# Tuning a helical minibinder against a DUF2124 protein

The starting design was a 72-residue minibinder with two helices resting against its target, a DUF2124 domain-containing protein from Euryarchaeota. Helix 1 ran along a largely hydrophobic surface, while helix 2 added a mix of polar and nonpolar contacts. All structures and binding outcomes here were computed, not measured.

Target sequence: MEKKRGIVGFTGTFRECVADVSEGSKVVFTGSVAVCTPFIELLAYTVRDRGFEMLYVPRADATEARKIKEIANVGYSVVDEKGDPKGADAVVVLGGLAMPKFGCEPEKVVRLIEELSGEKEQKPKIVGVGFMNIFENAGWVRKIHFDTLMDTTMESEVK

Starting binder: SEQKRKNVEEATMYFLMNLIFSAEAQIELAIEDLKEAGEDTPEKIKEVITNVLKKAERHAEEFLKVVDDYLN

Here is the predicted structure of the unmutated complex.
Amino acid sequence: MEKKRGIVGFTGTFRECVADVSEGSKVVFTGSVAVCTPFIELLAYTVRDRGFEMLYVPRADATEARKIKEIANVGYSVVDEKGDPKGADAVVVLGGLAMPKFGCEPEKVVRLIEELSGEKEQKPKIVGVGFMNIFENAGWVRKIHFDTLMDTTMESEVK
Amino acid sequence: SEQKRKNVEEATMYFLMNLIFSAEAQIELAIEDLKEAGEDTPEKIKEVITNVLKKAERHAEEFLKVVDDYLN
């Protein structure tokens, strides 16, 4: 897939990553506490027209699932209202989980995915969203089978 | 310890990259929405920027609590 640039490239790329997820589907975002939350809320905003039921699961702990809702004059935010992440149609794994000590082990994410599948025969789509190639650098691509992996970088050039 | 300091520095770098990118993207997207509605007045643009920066401030406060818990 070719590289895309700027904010339009970013929003278009994430929308493509979930384009095959049906309208009204349940989408679970999991990330490190605080570190990933701004990015998760941006991602939720970019697909706000898809009718998704969106939930946040901190540090791959399904017992702590919270809803993500549109808040007037704020945009999308993780809210205190608990949600049920079981039966997820997609799981978006944020790269902050791969940081030492502030994230979790990749095996915990694997267990989360199994837990969220529940009794469904079809597994959720697994989308990795990272910054600065964090999943590859942390070796997570060998441990989690991502259906799609989206990475965002910043580049500098000397002319 | 030096290892704790290095871990905090790495987490802070990653957080700041996420925060800055998200804030800039949100401002740009929200201003685009205003333009499509024909409502991109100076007052509303300033309001968008203000709201995004206030949200970023709350995220920074939450991150500082995580750092404090890690260090203590």

Each candidate was made from the running best, initially the starting design, and its mutations were carried forward only if it ranked higher.

## R58F/H59L

On binder helix 2, R58 grazed target V74, while H59 lay against target T37 and P38 and hydrogen-bonded to E41. Predicted binding after R58F/H59L was weaker. No reliable pose emerged. Leucine cannot make histidine's hydrogen bond, a possible cause, though neither mutation was tested alone.

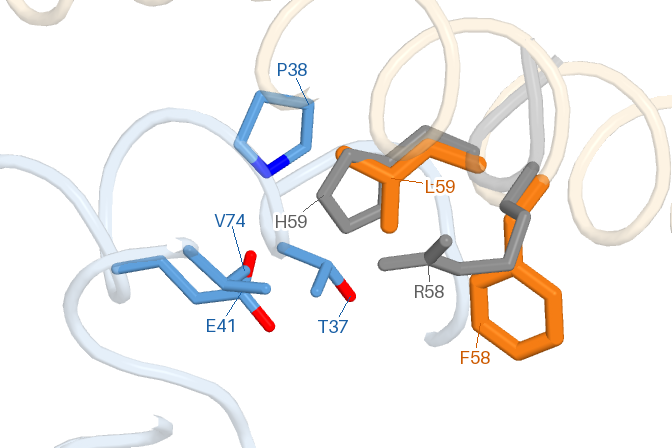
R58F/H59L near target T37, P38, E41 and V74, with old side chains gray, new ones orange and target residues blue. The close-ups each come from a single predicted structure, whose polar contacts are dashed; the discussion ignores those that don't recur across predictions.

## A11S/H59K

Binder A11, on helix 1, touched target M99 and F102, and binder H59 bonded to target E41. Under A11S/H59K, the modelled interaction was strongly disfavoured. The pose was uncertain, but another setback involving H59 hinted that its ring suited this site, although serine's polarity may also have hurt.

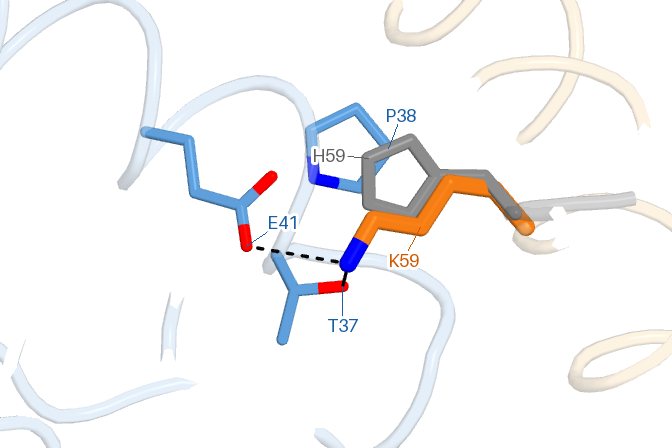
H59K beside target T37, P38 and E41.

## N7I

Binder N7, early in helix 1, only brushed target K101 and F102. With N7I, predicted binding held about steady. Isoleucine settled against both, but binder A11 lost target M99 and binder V66 lost target V33, perhaps cancelling the gain.

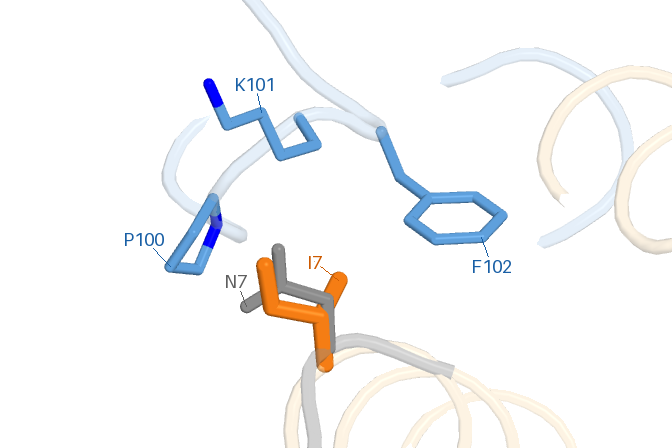
N7I beside target P100, K101 and F102.

## A25D/F63L

Binder A25, on helix 1, sat against target I7 and L42, and binder F63, on helix 2, against target V35. The computed verdict on A25D/F63L was much worse binding. There was no dependable pose. Burying a charge among hydrophobic residues is a plausible cost, though shrinking F63 could have contributed.

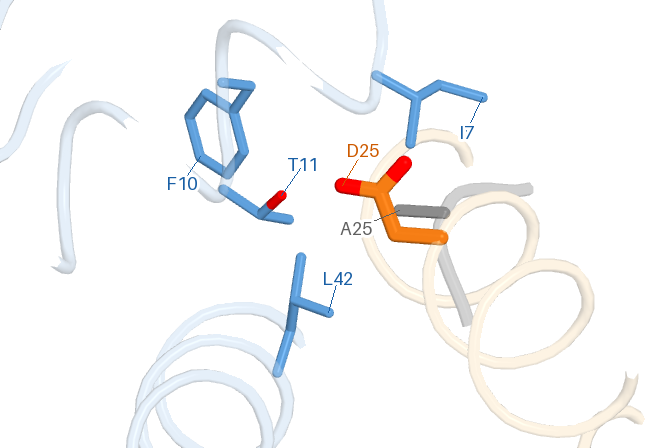
A25D among target I7, F10, T11 and L42.

## M17W/R58V

Binder M17, on helix 1, rested on target F131 and M132, while binder R58 skimmed target V74. Once M17W/R58V was made, binding was expected to be comparable. Tryptophan kept methionine's partners and reached target M154, while valine made no lasting contact, suggesting that R58 contributed little.

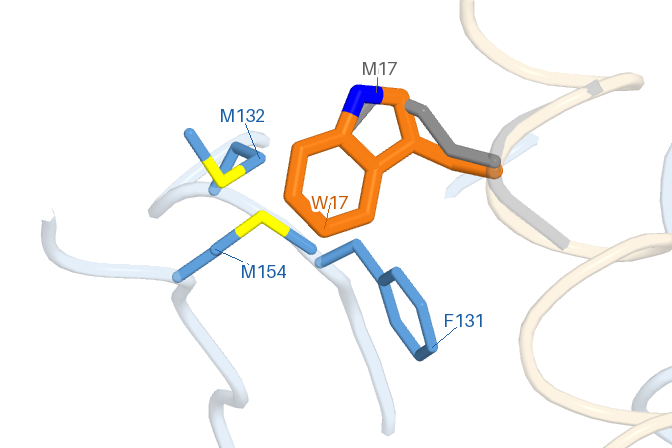
M17W with target F131, M132 and M154.

## F21T

Midway along helix 1, binder F21 nestled among target I7, F10, F39 and L42. Carrying F21T, the binder was predicted to bind much like the running best. Threonine touched only target F131, and binder S22 lost its hydrogen bond to the backbone of target P38. The contacts do not explain why these losses cost so little.

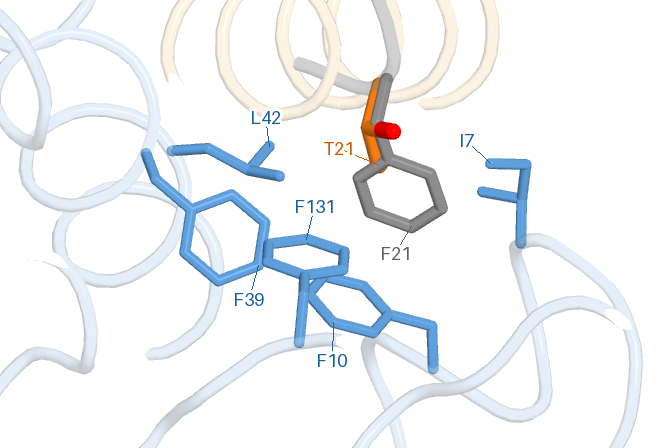
F21T among target I7, F10, F39, L42 and F131.

## M17F/L29Y

On binder helix 1, M17 met target F131 and M132, and L29 leaned on target Y45. Modelled binding after M17F/L29Y was weaker. No trustworthy pose showed why. Since position 17 had accepted tryptophan, crowding by the new tyrosine is a reasonable but unproven guess.

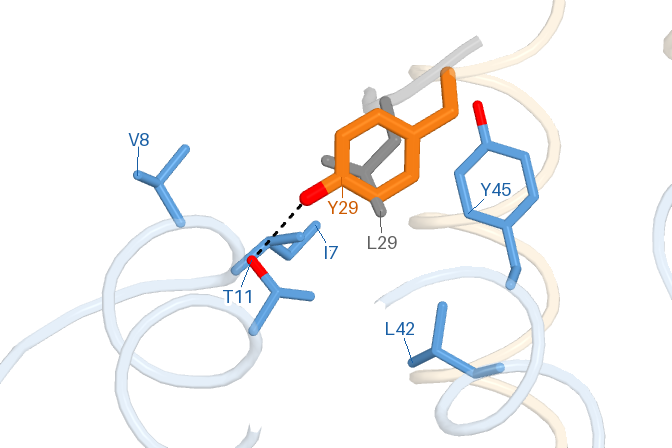
L29Y with target I7, V8, T11, L42 and Y45.

## E28K/Y70V

Binder E28, on helix 1, touched target I7, while binder Y70, late in helix 2, covered target K101 and F102. Under E28K/Y70V, the predicted interaction was essentially unaffected. Both replacements kept those partners, suggesting that neither site needed its original chemistry. Elsewhere, binder N7, V8 and F15 gained packing, while binder Y14 lost target V35.

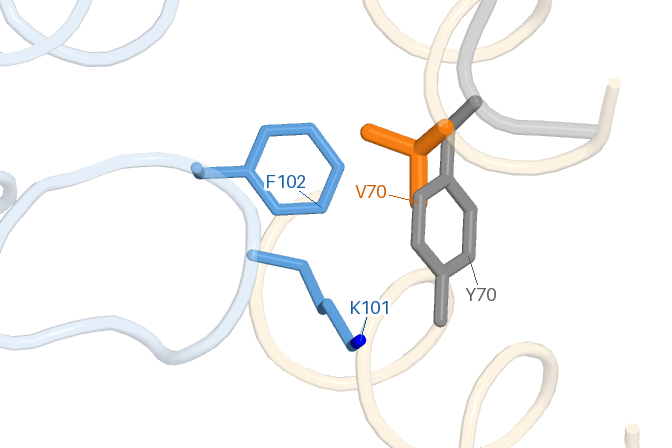
Y70V beside target K101 and F102.

## A11V/Y14Q

Binder A11 touched target M99 and F102. A turn away, binder Y14 fitted among target V35, G95, G96, M99, F131 and I134, hydrogen-bonding to the F131 backbone. With A11V/Y14Q, computed binding stayed roughly level. Valine kept alanine's partners, but glutamine retained only target V35 and M99. The larger valine may have offset that loss.

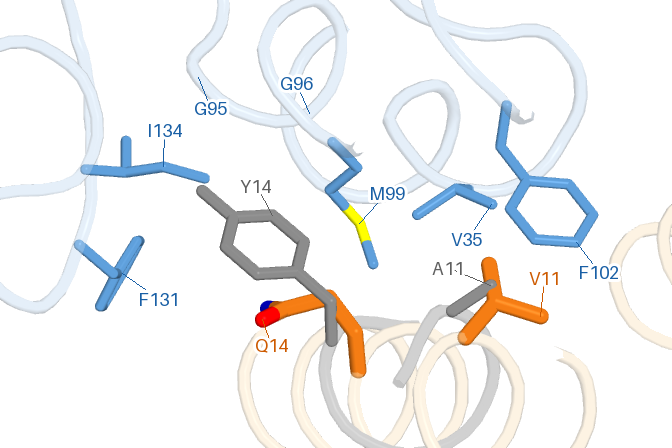
A11V/Y14Q with target V35, G95, G96, M99, F102, F131 and I134.

## A25M/K55Y

Binder A25 faced target I7 and L42. On helix 2, binder K55 formed a salt bridge with target E41, touched V74 and hydrogen-bonded to the Y76 backbone. For A25M/K55Y, the verdict was a large drop in predicted binding. The binder could not be placed reliably. Losing the salt bridge, crowding position 25, or both could account for it.

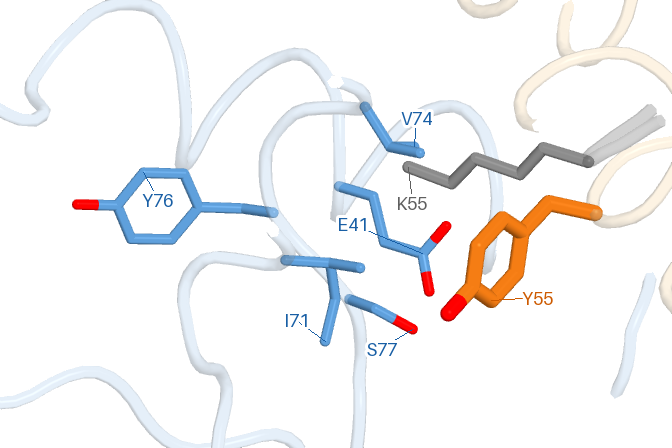
K55Y near target E41, I71, V74, Y76 and S77.

## V8W/A25W

On binder helix 1, V8 grazed target F102, and A25 met target I7 and L42. With V8W/A25W in place, binding was expected to be poorer. Binder W8 lay on target F102, and binder W25 on target I7, F10, F39 and L42. Binder F21 lost target I7, F10 and L42, so W25 apparently competed with its neighbour for space.

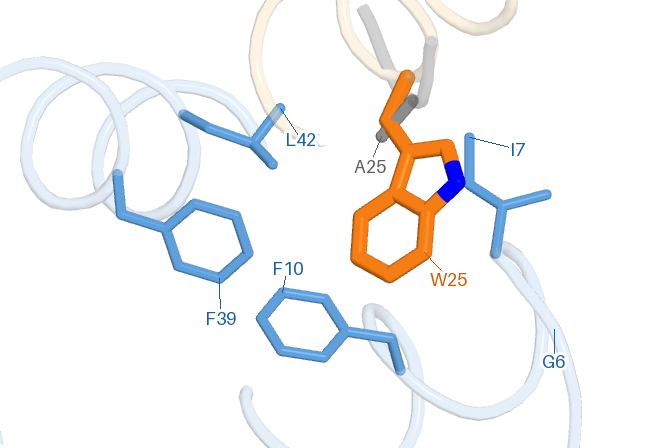
A25W among target G6, I7, F10, F39 and L42.

## A30R/E62D

Binder A30, on helix 1, scarcely reached target Y45, and binder E62, on helix 2, skimmed target A34. Carrying A30R/E62D, the binder was predicted to bind better, and it became the running best.

Arginine lay along target Y45 and V74 and hydrogen-bonded to the V74 backbone, while binder D62 stayed peripheral. Binder Q26 gained target L42, and binder K55 switched its hydrogen bond from target Y76 to S77. Arginine's reach offers an explanation, although the pair was never separated.

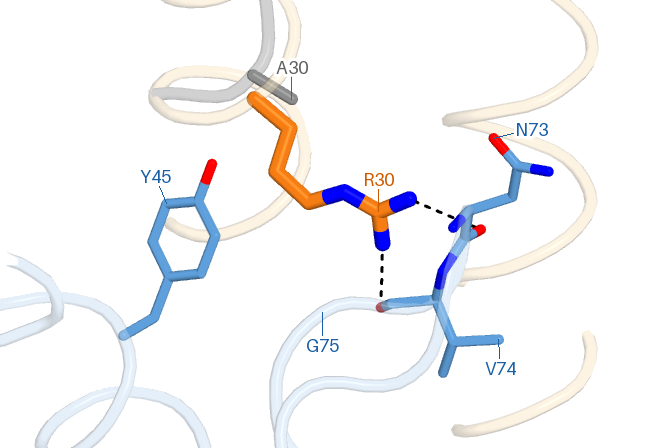
A30R beside target Y45, N73, V74 and G75.

## E10M/F21P

On binder helix 1, E10 brushed target M99 and P100, while F21 now contacted target I7, F10, F39, L42 and F131. Predicted binding after E10M/F21P was stronger, and both mutations were kept.

Methionine settled onto target M99 and P100, while proline touched only target F10. Binder S22 traded its hydrogen bonds to the target backbone for packing against F39, and binder K55 regained target Y76. Replacing a charge beside nonpolar residues may have helped, but proline usually strains a helix, and its own contribution is unknown.

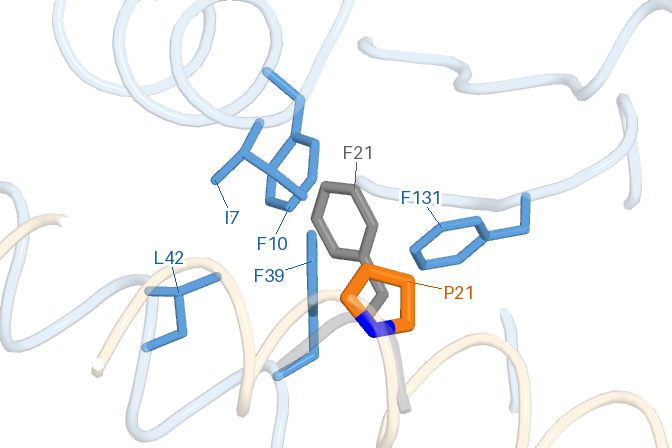
F21P among target I7, F10, F39, L42 and F131.

## Y14T

Binder Y14 still spanned the target surface from V35 to I134 and bonded to the F131 backbone. Under Y14T, the modelled interaction was disfavoured. Threonine reached only target V35 and M99, and binder P21 and E24 lost their packing. Glutamine had shed the same tyrosine contacts without a clear penalty, so the cost may depend on the replacement or on accompanying mutations such as A11V.

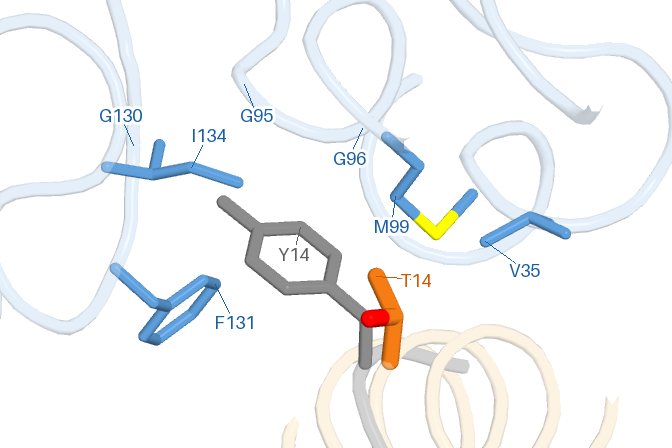
Y14T with target V35, G95, G96, M99, G130, F131 and I134.

## R30K/N51D

Binder R30 lay on target Y45 and V74 and bonded to the backbones of N73 and V74. Binder N51, on helix 2, also bonded to that N73 backbone. With R30K/N51D, predicted binding weakened. Lysine kept target Y45 and the V74 bond, but neither replacement bonded to N73. Lysine has fewer hydrogen-bond donors than arginine and aspartate's side chain has none, which may explain the decline.

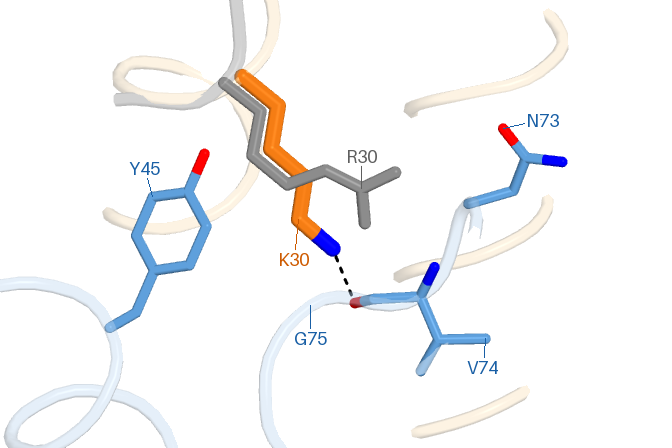
R30K beside target Y45, N73, V74 and G75.

## D33K

Late in helix 1, binder D33 hydrogen-bonded to target Y45 and formed a salt bridge with R48. The computed verdict on D33K was worse binding. Lysine lost both interactions and merely grazed target Y45 and E70, while packing loosened at binder S22, E24 and Q26. A positive charge probably suited the neighbourhood of target R48 poorly.

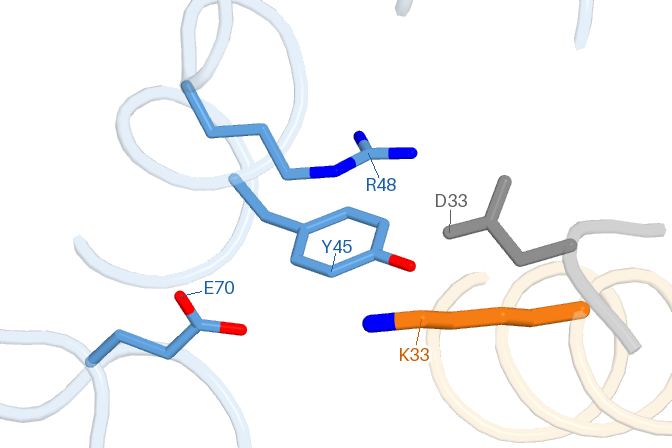
D33K near target Y45, R48 and E70.

## K55I/F63I

Binder K55 paired with target E41, touched V74 and bonded to Y76 and S77, while binder F63 rested on target V35. Once K55I/F63I was made, binding was expected to be far poorer. No convincing pose remained. Isoleucine cannot supply lysine's polar links, but both positions had featured in earlier steep declines, so either could be responsible.

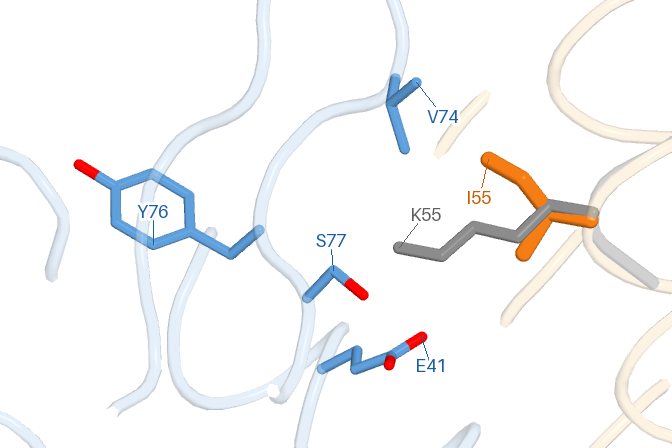
K55I near target E41, V74, Y76 and S77.

## Q26L

Binder Q26, on helix 1, lay against target L42 and Y45. Carrying Q26L, the binder was predicted to bind better than the running best and replaced it. Leucine retained only target Y45, while binder R30 gained packing against target N73. A nonpolar side chain may suit the tyrosine ring better, and leucine also favours helices.

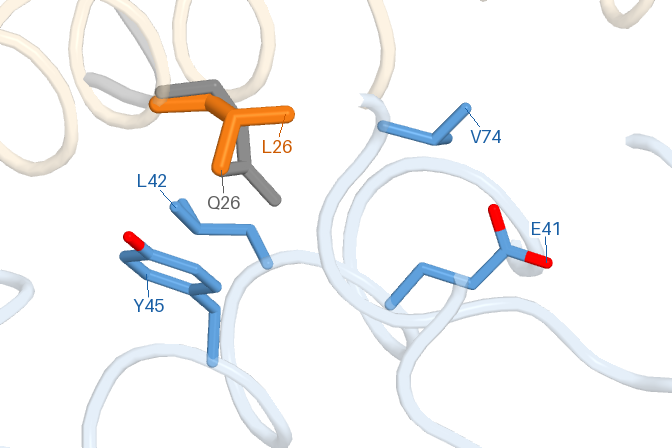
Q26L with target E41, L42, Y45 and V74.

## E10M/F21P/Q26L/A30R/E62D

The best design overall combined these mutations. Its predicted binding ranked far above that of the start, and its interface was modelled with confidence.

Final binder: SEQKRKNVEMATMYFLMNLIPSAEALIELRIEDLKEAGEDTPEKIKEVITNVLKKAERHAEDFLKVVDDYLN

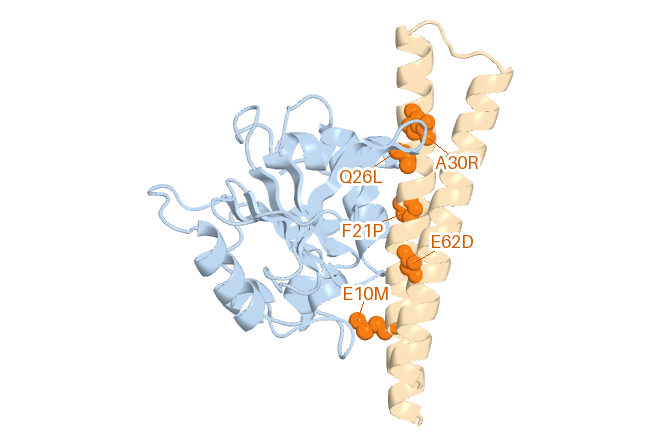
The final complex, with the target pale blue, the binder pale orange and the side chains that differ from the start as orange spheres.

## What this target wants

The predictions favoured a largely nonpolar face on binder helix 1: methionine at 10 against target M99 and P100, tyrosine at 14 reaching target F131, a small residue at 25, and leucines at 26 and 29 beside target Y45. Binder position 21 did not need a ring, and 7, 28 and 70 tolerated change.

Around that face, the models preferred specific polar partners: binder R30 and N51 for the target backbone around N73, binder D33 for target R48, and binder K55 and H59 for target E41.

They argued against a positive charge at binder position 33 and threonine at 14. With less certainty, because the mutations came in pairs, they also disfavoured charge or bulk at 25 and replacing binder K55, H59 or F63.